Substitutions in a minibinder for a Pseudonocardia PE domain-containing protein

A phenylalanine on one target helix, surrounded by binder side chains, marks this mostly helical site. The target is a PE domain-containing protein from Pseudonocardia, possibly a single domain of it.

Target sequence: MVQISRSNVLAVRNELRFQAEQMQAALMRAGHDCRVRPCGQDVVSLDAALSFRRKIQQIIAVHTAHLHEITEAVDRLTEAAHHYGYTEEAITASLDAARPLLTARLQEYRS

Starting binder, 85 residues: SPDPNDTQGILRWHREKIRRALREDLLSLLDQIERAIEAGHNVDSLLDLAKRLADFSFAGYPAGTGDVRAEIAARYERLVALARQ

The predicted pose of the binder on its target:
Amino acid sequence: MVQISRSNVLAVRNELRFQAEQMQAALMRAGHDCRVRPCGQDVVSLDAALSFRRKIQQIIAVHTAHLHEITEAVDRLTEAAHHYGYTEEAITASLDAARPLLTARLQEYRS
Amino acid sequence: SPDPNDTQGILRWHREKIRRALREDLLSLLDQIERAIEAGHNVDSLLDLAKRLADFSFAGYPAGTGDVRAEIAARYERLVALARQ
């Protein structure tokens, strides 16, 4: 069994917090960028667009629910970090120090 | 649900849940586009939108999704080819 420890709590929190930030930014863009237009002028094209829009809304709702779960996990890990004696300043500094590596991983994914 | 004191388990659980949701949702979307192609619809705008949705989805979940991303990309390219026939 692997337990939360002082040596790993911030690393896991940083991973989840960064993931939440990326998902939140993506969800904001999705609300703007994923609007569906009819594919053509006929009724069949309109029906397809409405069905597709409904599926997109379902996907966004699932991702929003996951973002809430990740945010709650980040909150619990923040409380654990305080329990281990980390100050808010140390927690913030830890994330800031991790951002270049986390950003580099994101860029590798996109390339 | 993972033990709240198991830091590595928490991370693995969230990553696996996201990975499954991305795969299931995006493949379902591409299946829907395939049916539209089979029904004779022009799907250019739907394919463009599906690609944008996939891109935003993987941007939001960068860790541990490379194999799913490759699977979705392969299916997308097959649909592009099918639509051009």
């Amino acid at each position: 069994m692997v337990q939360i420890s002082r040596s790993n709590v911030l690393a896991v929190r940083n991973e989840l917090r960064f993931q939440a930030e990326q998902m939140q930014a993506a969800l904001m863009r999705a609300g703007h960028d994923c609007r569906v237009r009819p594919c053509g002028q006929d009724v069949v094209s309109l029906d397809a667009a409405l069905s597709f829009r409904r599926k997109i809304q379902q996907i966004i709702a699932v991702h929003t629910a996951h973002l809430h779960e990740i945010t709650e996990a980040v909150d619990r890990l923040t409380e654990a970090a305080h329990h281990y004696g980390y100050t808010e300043e140390a927690i913030t500094a830890s994330l800031d120090a991790a951002r270049p590596l986390l950003t580099a991983r994101l860029q590798e994914y996109r390339s | 649900s993972p033990d709240p004191n198991d830091t590595q388990g928490i991370l693995r659980w969230h990553r696996e849940k996201i990975r499954r949701a991305l795969r299931e949702d995006l493949l379902s979307l591409l299946d829907q586009i395939e049916r539209a192609i089979e029904a004779g619809h022009n799907v250019d705008s739907l394919l463009d939108l599906a690609k944008r949705l996939a891109d935003f989805s993987f941007a939001g979940y960068p860790a541990g999704t490379g194999d799913v991303r490759a699977e979705i990309a392969a299916r997308y390219e097959r649909l592009v080819a099918l639509a051009r026939q």

All structures and outcomes are computed rather than measured, with changes in binding read from how a model scores each predicted interface. Each design alters the parent, meaning the best binder so far, and its substitutions carry forward only where stated.

1. Q: Binder Asp6 grazes target Val2 and Ile4, and binder Arg69 hydrogen-bonds to the backbone of target Tyr109. What follows from Asp6 to Glu with Arg69 to Lys? A: The score is about level. Glu6 finds no steady partner, and Lys69 only brushes target Tyr109 and Arg110. Both charges are preserved, and a new hydrogen bond from binder Thr65 to Tyr109 may compensate for lost contacts.

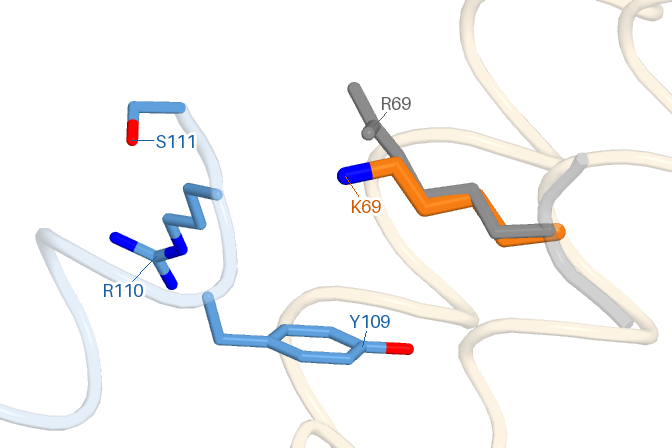
Arg69 to Lys, with the old side chain gray, the new one orange, and target Tyr109 and Arg110 blue. Dashes in these pictures mark polar contacts in a single prediction; the text follows the consensus of the predictions, so the two can differ.

2. Q: What if that same lightly engaged loop residue loses its charge, through Asp6 to His? A: Predicted binding is much the same. The pose is uncertain, but the acid seems dispensable.

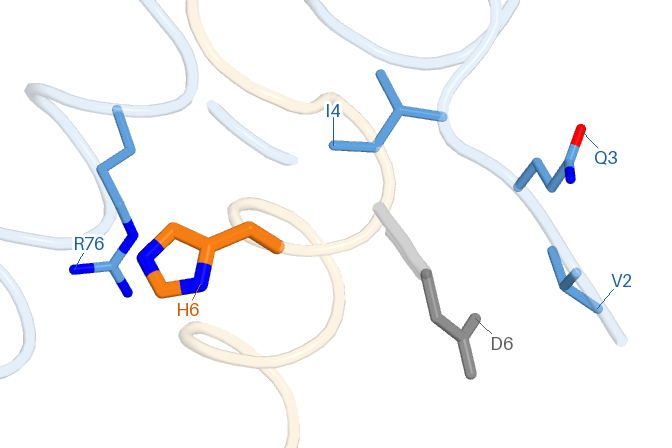
Asp6 to His, laid onto the parent's pose beside target Val2 and Ile4.

3. Q: Leu49, in the binder's second helix, rests against target Cys34, Arg35, Val36 and Ile56, while its loop residue Tyr61 meets target Gln19, Met23 and His63. How do Leu49 to Lys and Tyr61 to Phe fare? A: They roughly tie with the parent by the score. Phe61 retains only Gln19. Lys49 loses Ile56 but keeps the rest and hydrogen-bonds to the Arg35 backbone, so its hydrocarbon stem probably stands in for leucine.

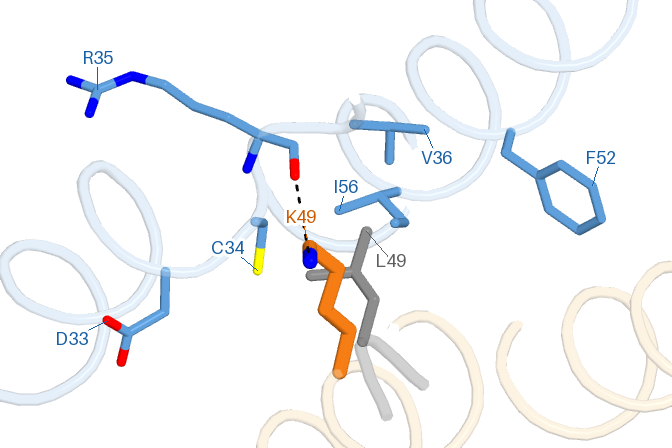
Leu49 to Lys among target Cys34, Arg35, Val36 and Ile56.

4. Q: Binder Ala59 sits just within reach of target Gln22, Arg29, Leu106 and Arg110. What about Ala59 to Tyr with Tyr61 to Gln? A: Expected binding hardly moves. Tyr59 lies against Gln22, Leu106 and Arg110, while Gln61 merely skims target Gln19. One ring's gain may offset the other's loss.

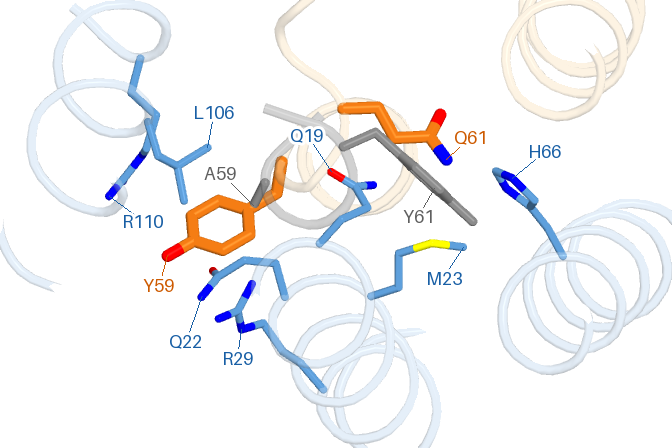
Ala59 to Tyr and Tyr61 to Gln, with target Gln19, Gln22, Leu106 and Arg110.

5. Q: Lys17, in the binder's first helix, leans on target His66 and forms a salt bridge with Glu69. Does Lys17 to Arg matter? A: Very little, by the score. Arginine gives up His66 but keeps the salt bridge, which suggests that either positive side chain serves.

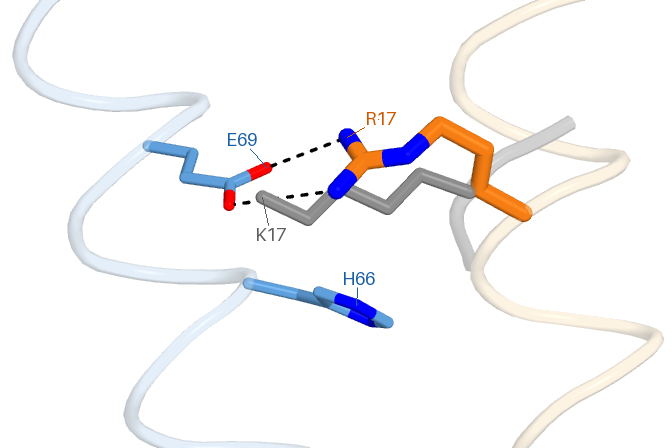
Lys17 to Arg beside target His66 and Glu69.

6. Q: Binder Thr7 touches target Ile4 and Val12 and hydrogen-bonds to the Ile4 backbone, while binder Gly60 grazes target Gln19, Gln22, Met23 and Ala26. What do Thr7 to Lys and Gly60 to Asn do? A: This design is predicted to bind more weakly. It has no reliable pose to show why. Charge in a nonpolar patch or crowding at position 60 could be responsible.

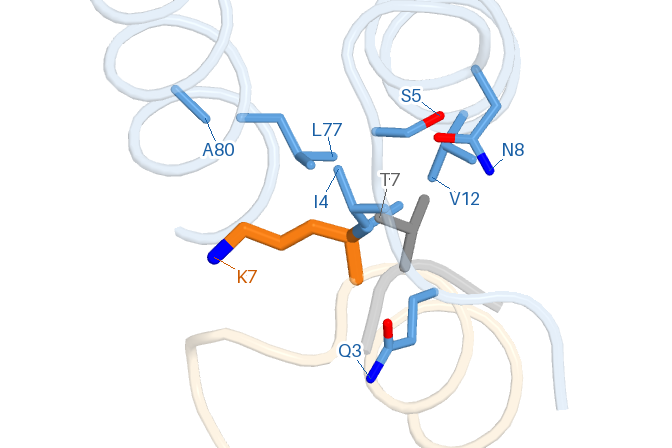
Thr7 to Lys near target Ile4, Val12 and Leu77.

7. Q: And Thr7 to Pro, facing the same target Ile4 and Val12? A: It is superior by the score and becomes the parent. Pro7 lacks the hydrogen bond but keeps both neighbours and adds target Val9 and Leu77. Its nonpolar ring probably suits this patch, and proline fits readily at the start of a helix.

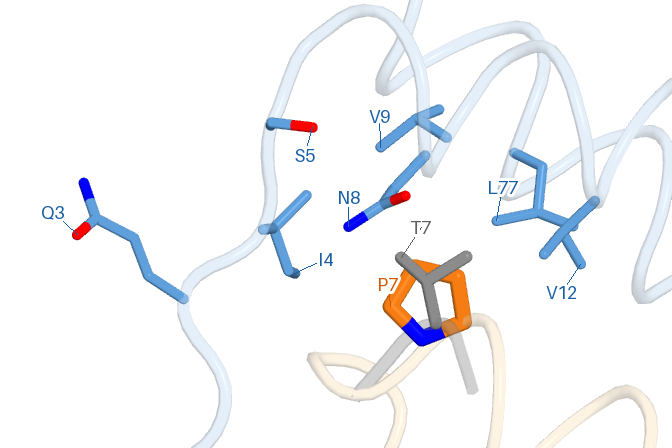
Thr7 to Pro among target Ile4, Val9, Val12 and Leu77.

8. Q: In the binder's first helix, His14 hydrogen-bonds to target His66 and contacts Glu69 and Ile70, while Asp25 touches target Ile59. What comes of His14 to Ser with Asp25 to Ala? A: A weaker binder is expected. Ser14 keeps only the hydrogen bond, and Ala25 still meets Ile59. Losing the ring's packing is a plausible cause, though the two substitutions cannot be separated.

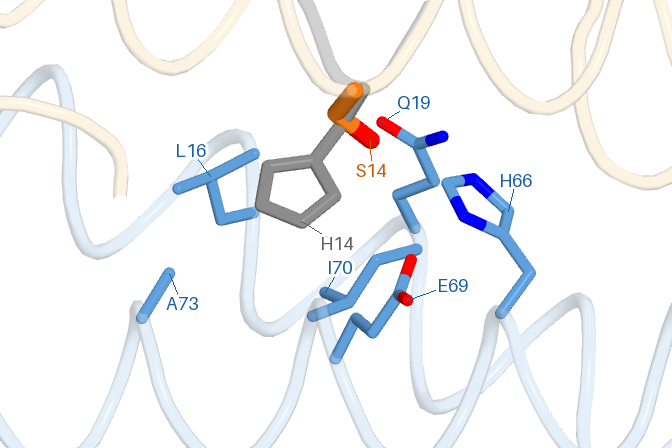
His14 to Ser facing target His66, Glu69 and Ile70.

9. Q: Binder His41 lies loop to loop with target Val44, and binder Arg52 brushes target Asp33 and Cys34. How do His41 to Arg and Arg52 to Asn compare? A: Predicted binding holds steady. Arg41 keeps Val44, and Asn52 hydrogen-bonds to the Asp33 backbone, apparently for little net gain.

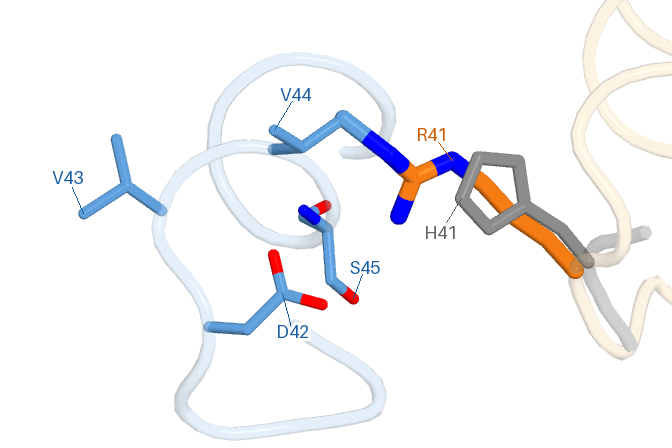
His41 to Arg beside target Val44 and Ser45.

10. Q: Binder Lys17 still engages target His66 and Glu69. What happens with Lys17 to Leu? A: The design is inferior by the score. Leucine touches His66 but cannot form the salt bridge. Since arginine does the reverse at no cost, the charge pair is probably what counts.

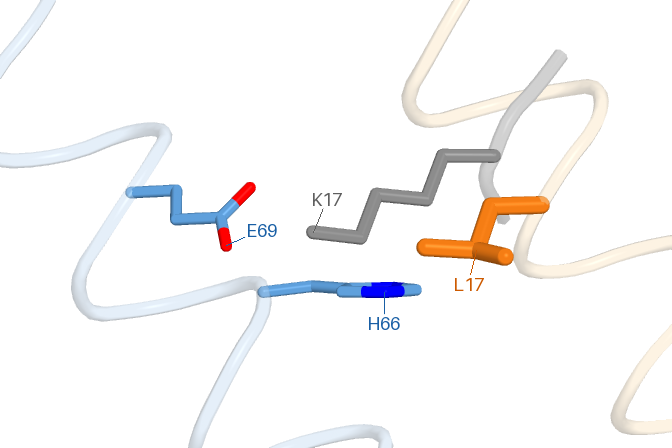
Lys17 to Leu with target His66 and Glu69.

11. Q: Binder Ile10 makes slight contact with target Leu16 and Ala73, and binder Arg69 bonds to the target's Tyr109 backbone. What of Ile10 to Val with Arg69 to Asp? A: The pair is predicted to bind far more weakly. The binder cannot be placed with confidence, and this design alone cannot apportion the loss.

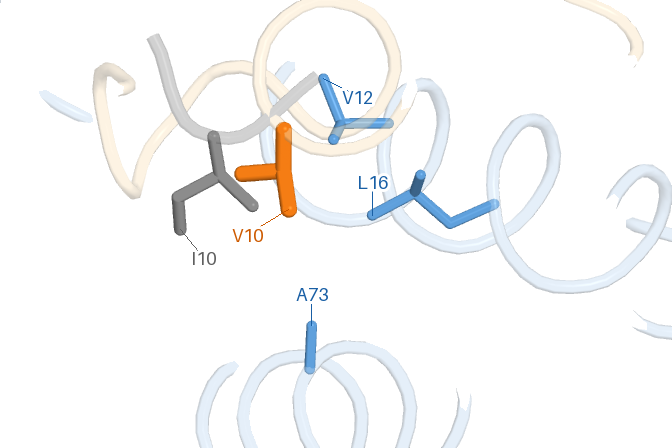
Ile10 to Val, laid onto the parent's pose near target Val12, Leu16 and Ala73.

12. Q: What does Arg69 to Asp do alone, where the binder's third helix meets target Tyr109? A: It too is far inferior by the score, so it suffices for a large loss. The pose is again uncertain. With lysine tolerated here, repulsion between the acid and target Arg110 is a reasonable guess.

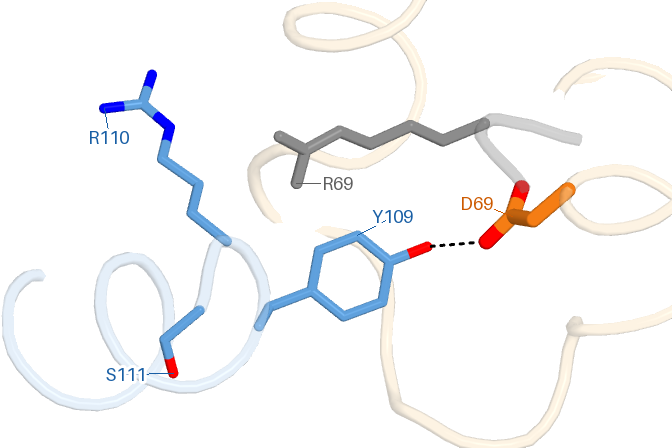
Arg69 to Asp near target Tyr109 and Arg110.

13. Q: Binder Ile18 rests on target His66, and binder His41 on target Val44. Where do Ile18 to Gly and His41 to Glu lead? A: This design is expected to be a much stronger binder, and both substitutions carry forward. Glu41 keeps Val44 and hydrogen-bonds to the side chain and backbone of target Ser45. Gly18 scarcely reaches His66, while binder Tyr61 now packs and hydrogen-bonds there. The carboxylate's grip on the loop, the room left by isoleucine, or both may explain the gain.

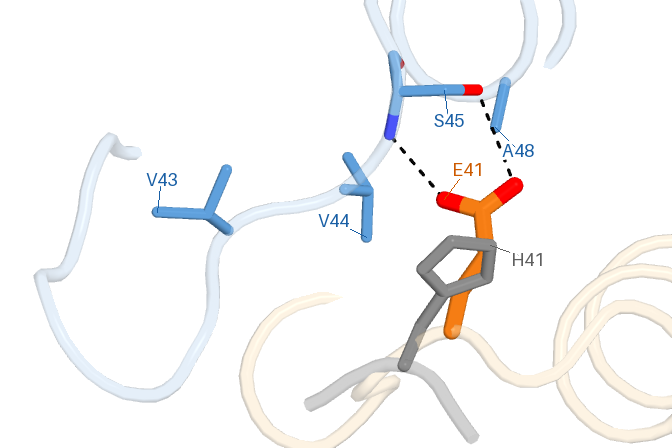
His41 to Glu beside target Val44, Ser45 and Ala48.

14. Q: In the binder's second helix, Ser45 skims target Asp42, and Arg52 now hydrogen-bonds to the backbone of target Asp33. What about Ser45 to Thr with Arg52 to Glu? A: Weaker binding is predicted. Thr45 brushes target Val43, and Glu52 forms a salt bridge with target Arg37. That bridge may not repay the lost hydrogen bond and lost packing elsewhere, although either substitution could be responsible.

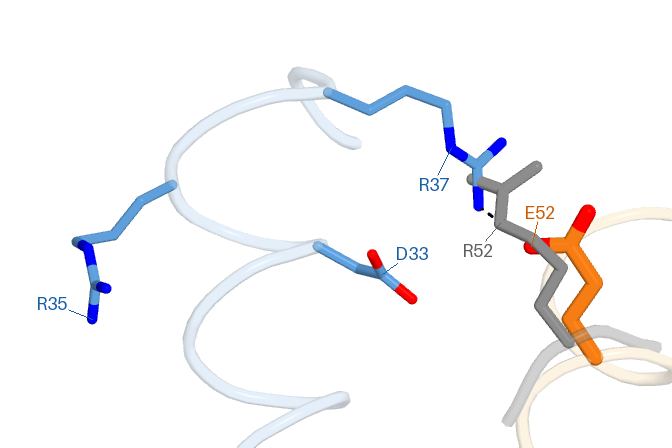
Arg52 to Glu with target Asp33, Arg35 and Arg37.

15. Q: Binder Ala21 lightly touches target Val62, as binder Ala59 does target Gln22, Arg29 and Leu106. How do Ala21 to Ser and Ala59 to Lys fare? A: The design is predicted to bind more tightly and becomes the parent. Ser21 stays peripheral and Lys59 sits near the like charge of Arg29, so their own contacts do not explain it. Added packing elsewhere, including binder Pro62 against target Tyr109, may contribute.

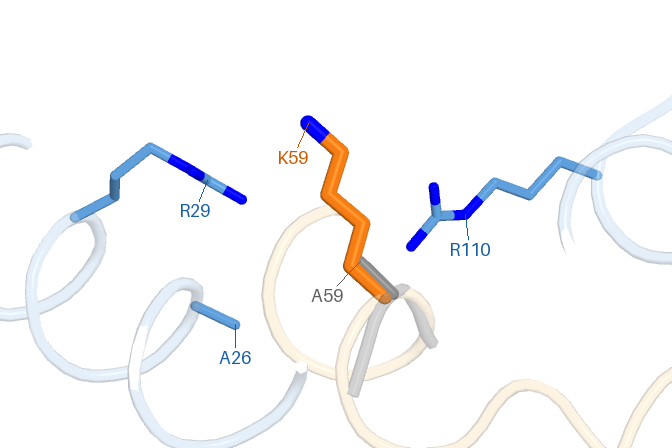
Ala59 to Lys near target Ala26, Arg29 and Arg110.

16. Q: Binder Arg15 forms a salt bridge with target Glu15 but lies near the target's positive Arg105. What results from Arg15 to Phe? A: A much weaker binder is expected. Phe15 settles against target Gln19, which probably cannot replace the charge pair. That bridge also disappears harmlessly in designs 1 and 4, so its loss may be only part of the reason.

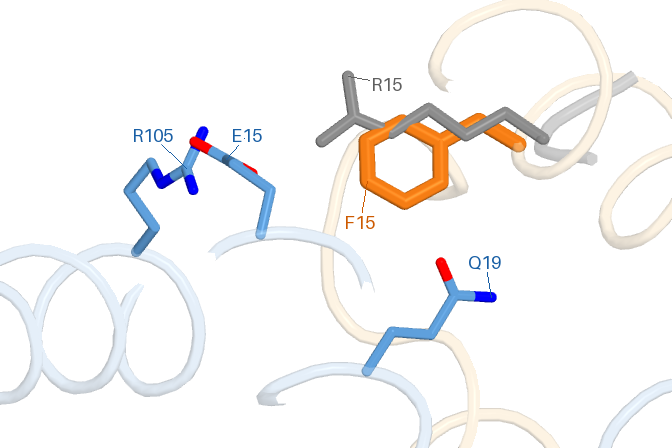
Arg15 to Phe with target Glu15, Gln19 and Arg105.

Design 15 is the best overall, carrying Thr7 to Pro, Ile18 to Gly, Ala21 to Ser, His41 to Glu and Ala59 to Lys. It is far superior to the start by the score, and its interface is modelled with confidence.

Final sequence: SPDPNDPQGILRWHREKGRRSLREDLLSLLDQIERAIEAGENVDSLLDLAKRLADFSFKGYPAGTGDVRAEIAARYERLVALARQ

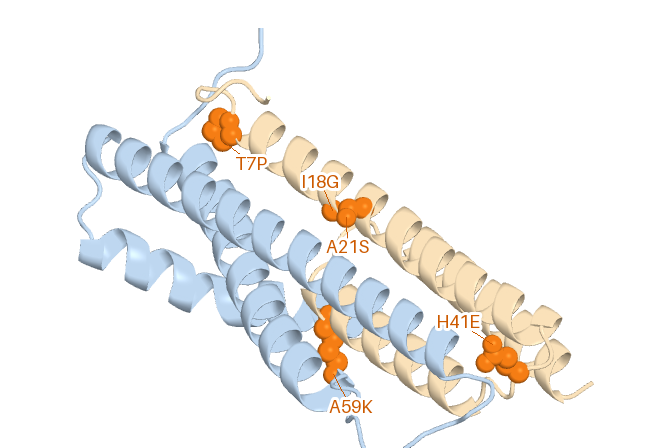
The final complex, with the target pale blue, the binder pale orange, and side chains that differ from the start as orange spheres.

What, then, does this target want? The predictions favor a nonpolar binder Pro7 against target Ile4, Val9 and Val12, a positive side chain at binder position 17 for target Glu69, Arg15 opposite target Glu15, and probably the ring of binder His14. They favor binder Gly18 with Glu41, and Ser21 with Lys59, though only as pairs. The modelled core sets binder Leu29, Ile33, Leu46, Leu49 and Leu53 along target Phe52, Ile56 and Ile59, and is largely untested. Binder positions 6, 49 and 61 appear tolerant of the substitutions tried. The predictions argue against swapping the charges at 15 and 17 for nonpolar side chains, and strongly against aspartate at 69, even though Arg69 is not among the final design's main contacts.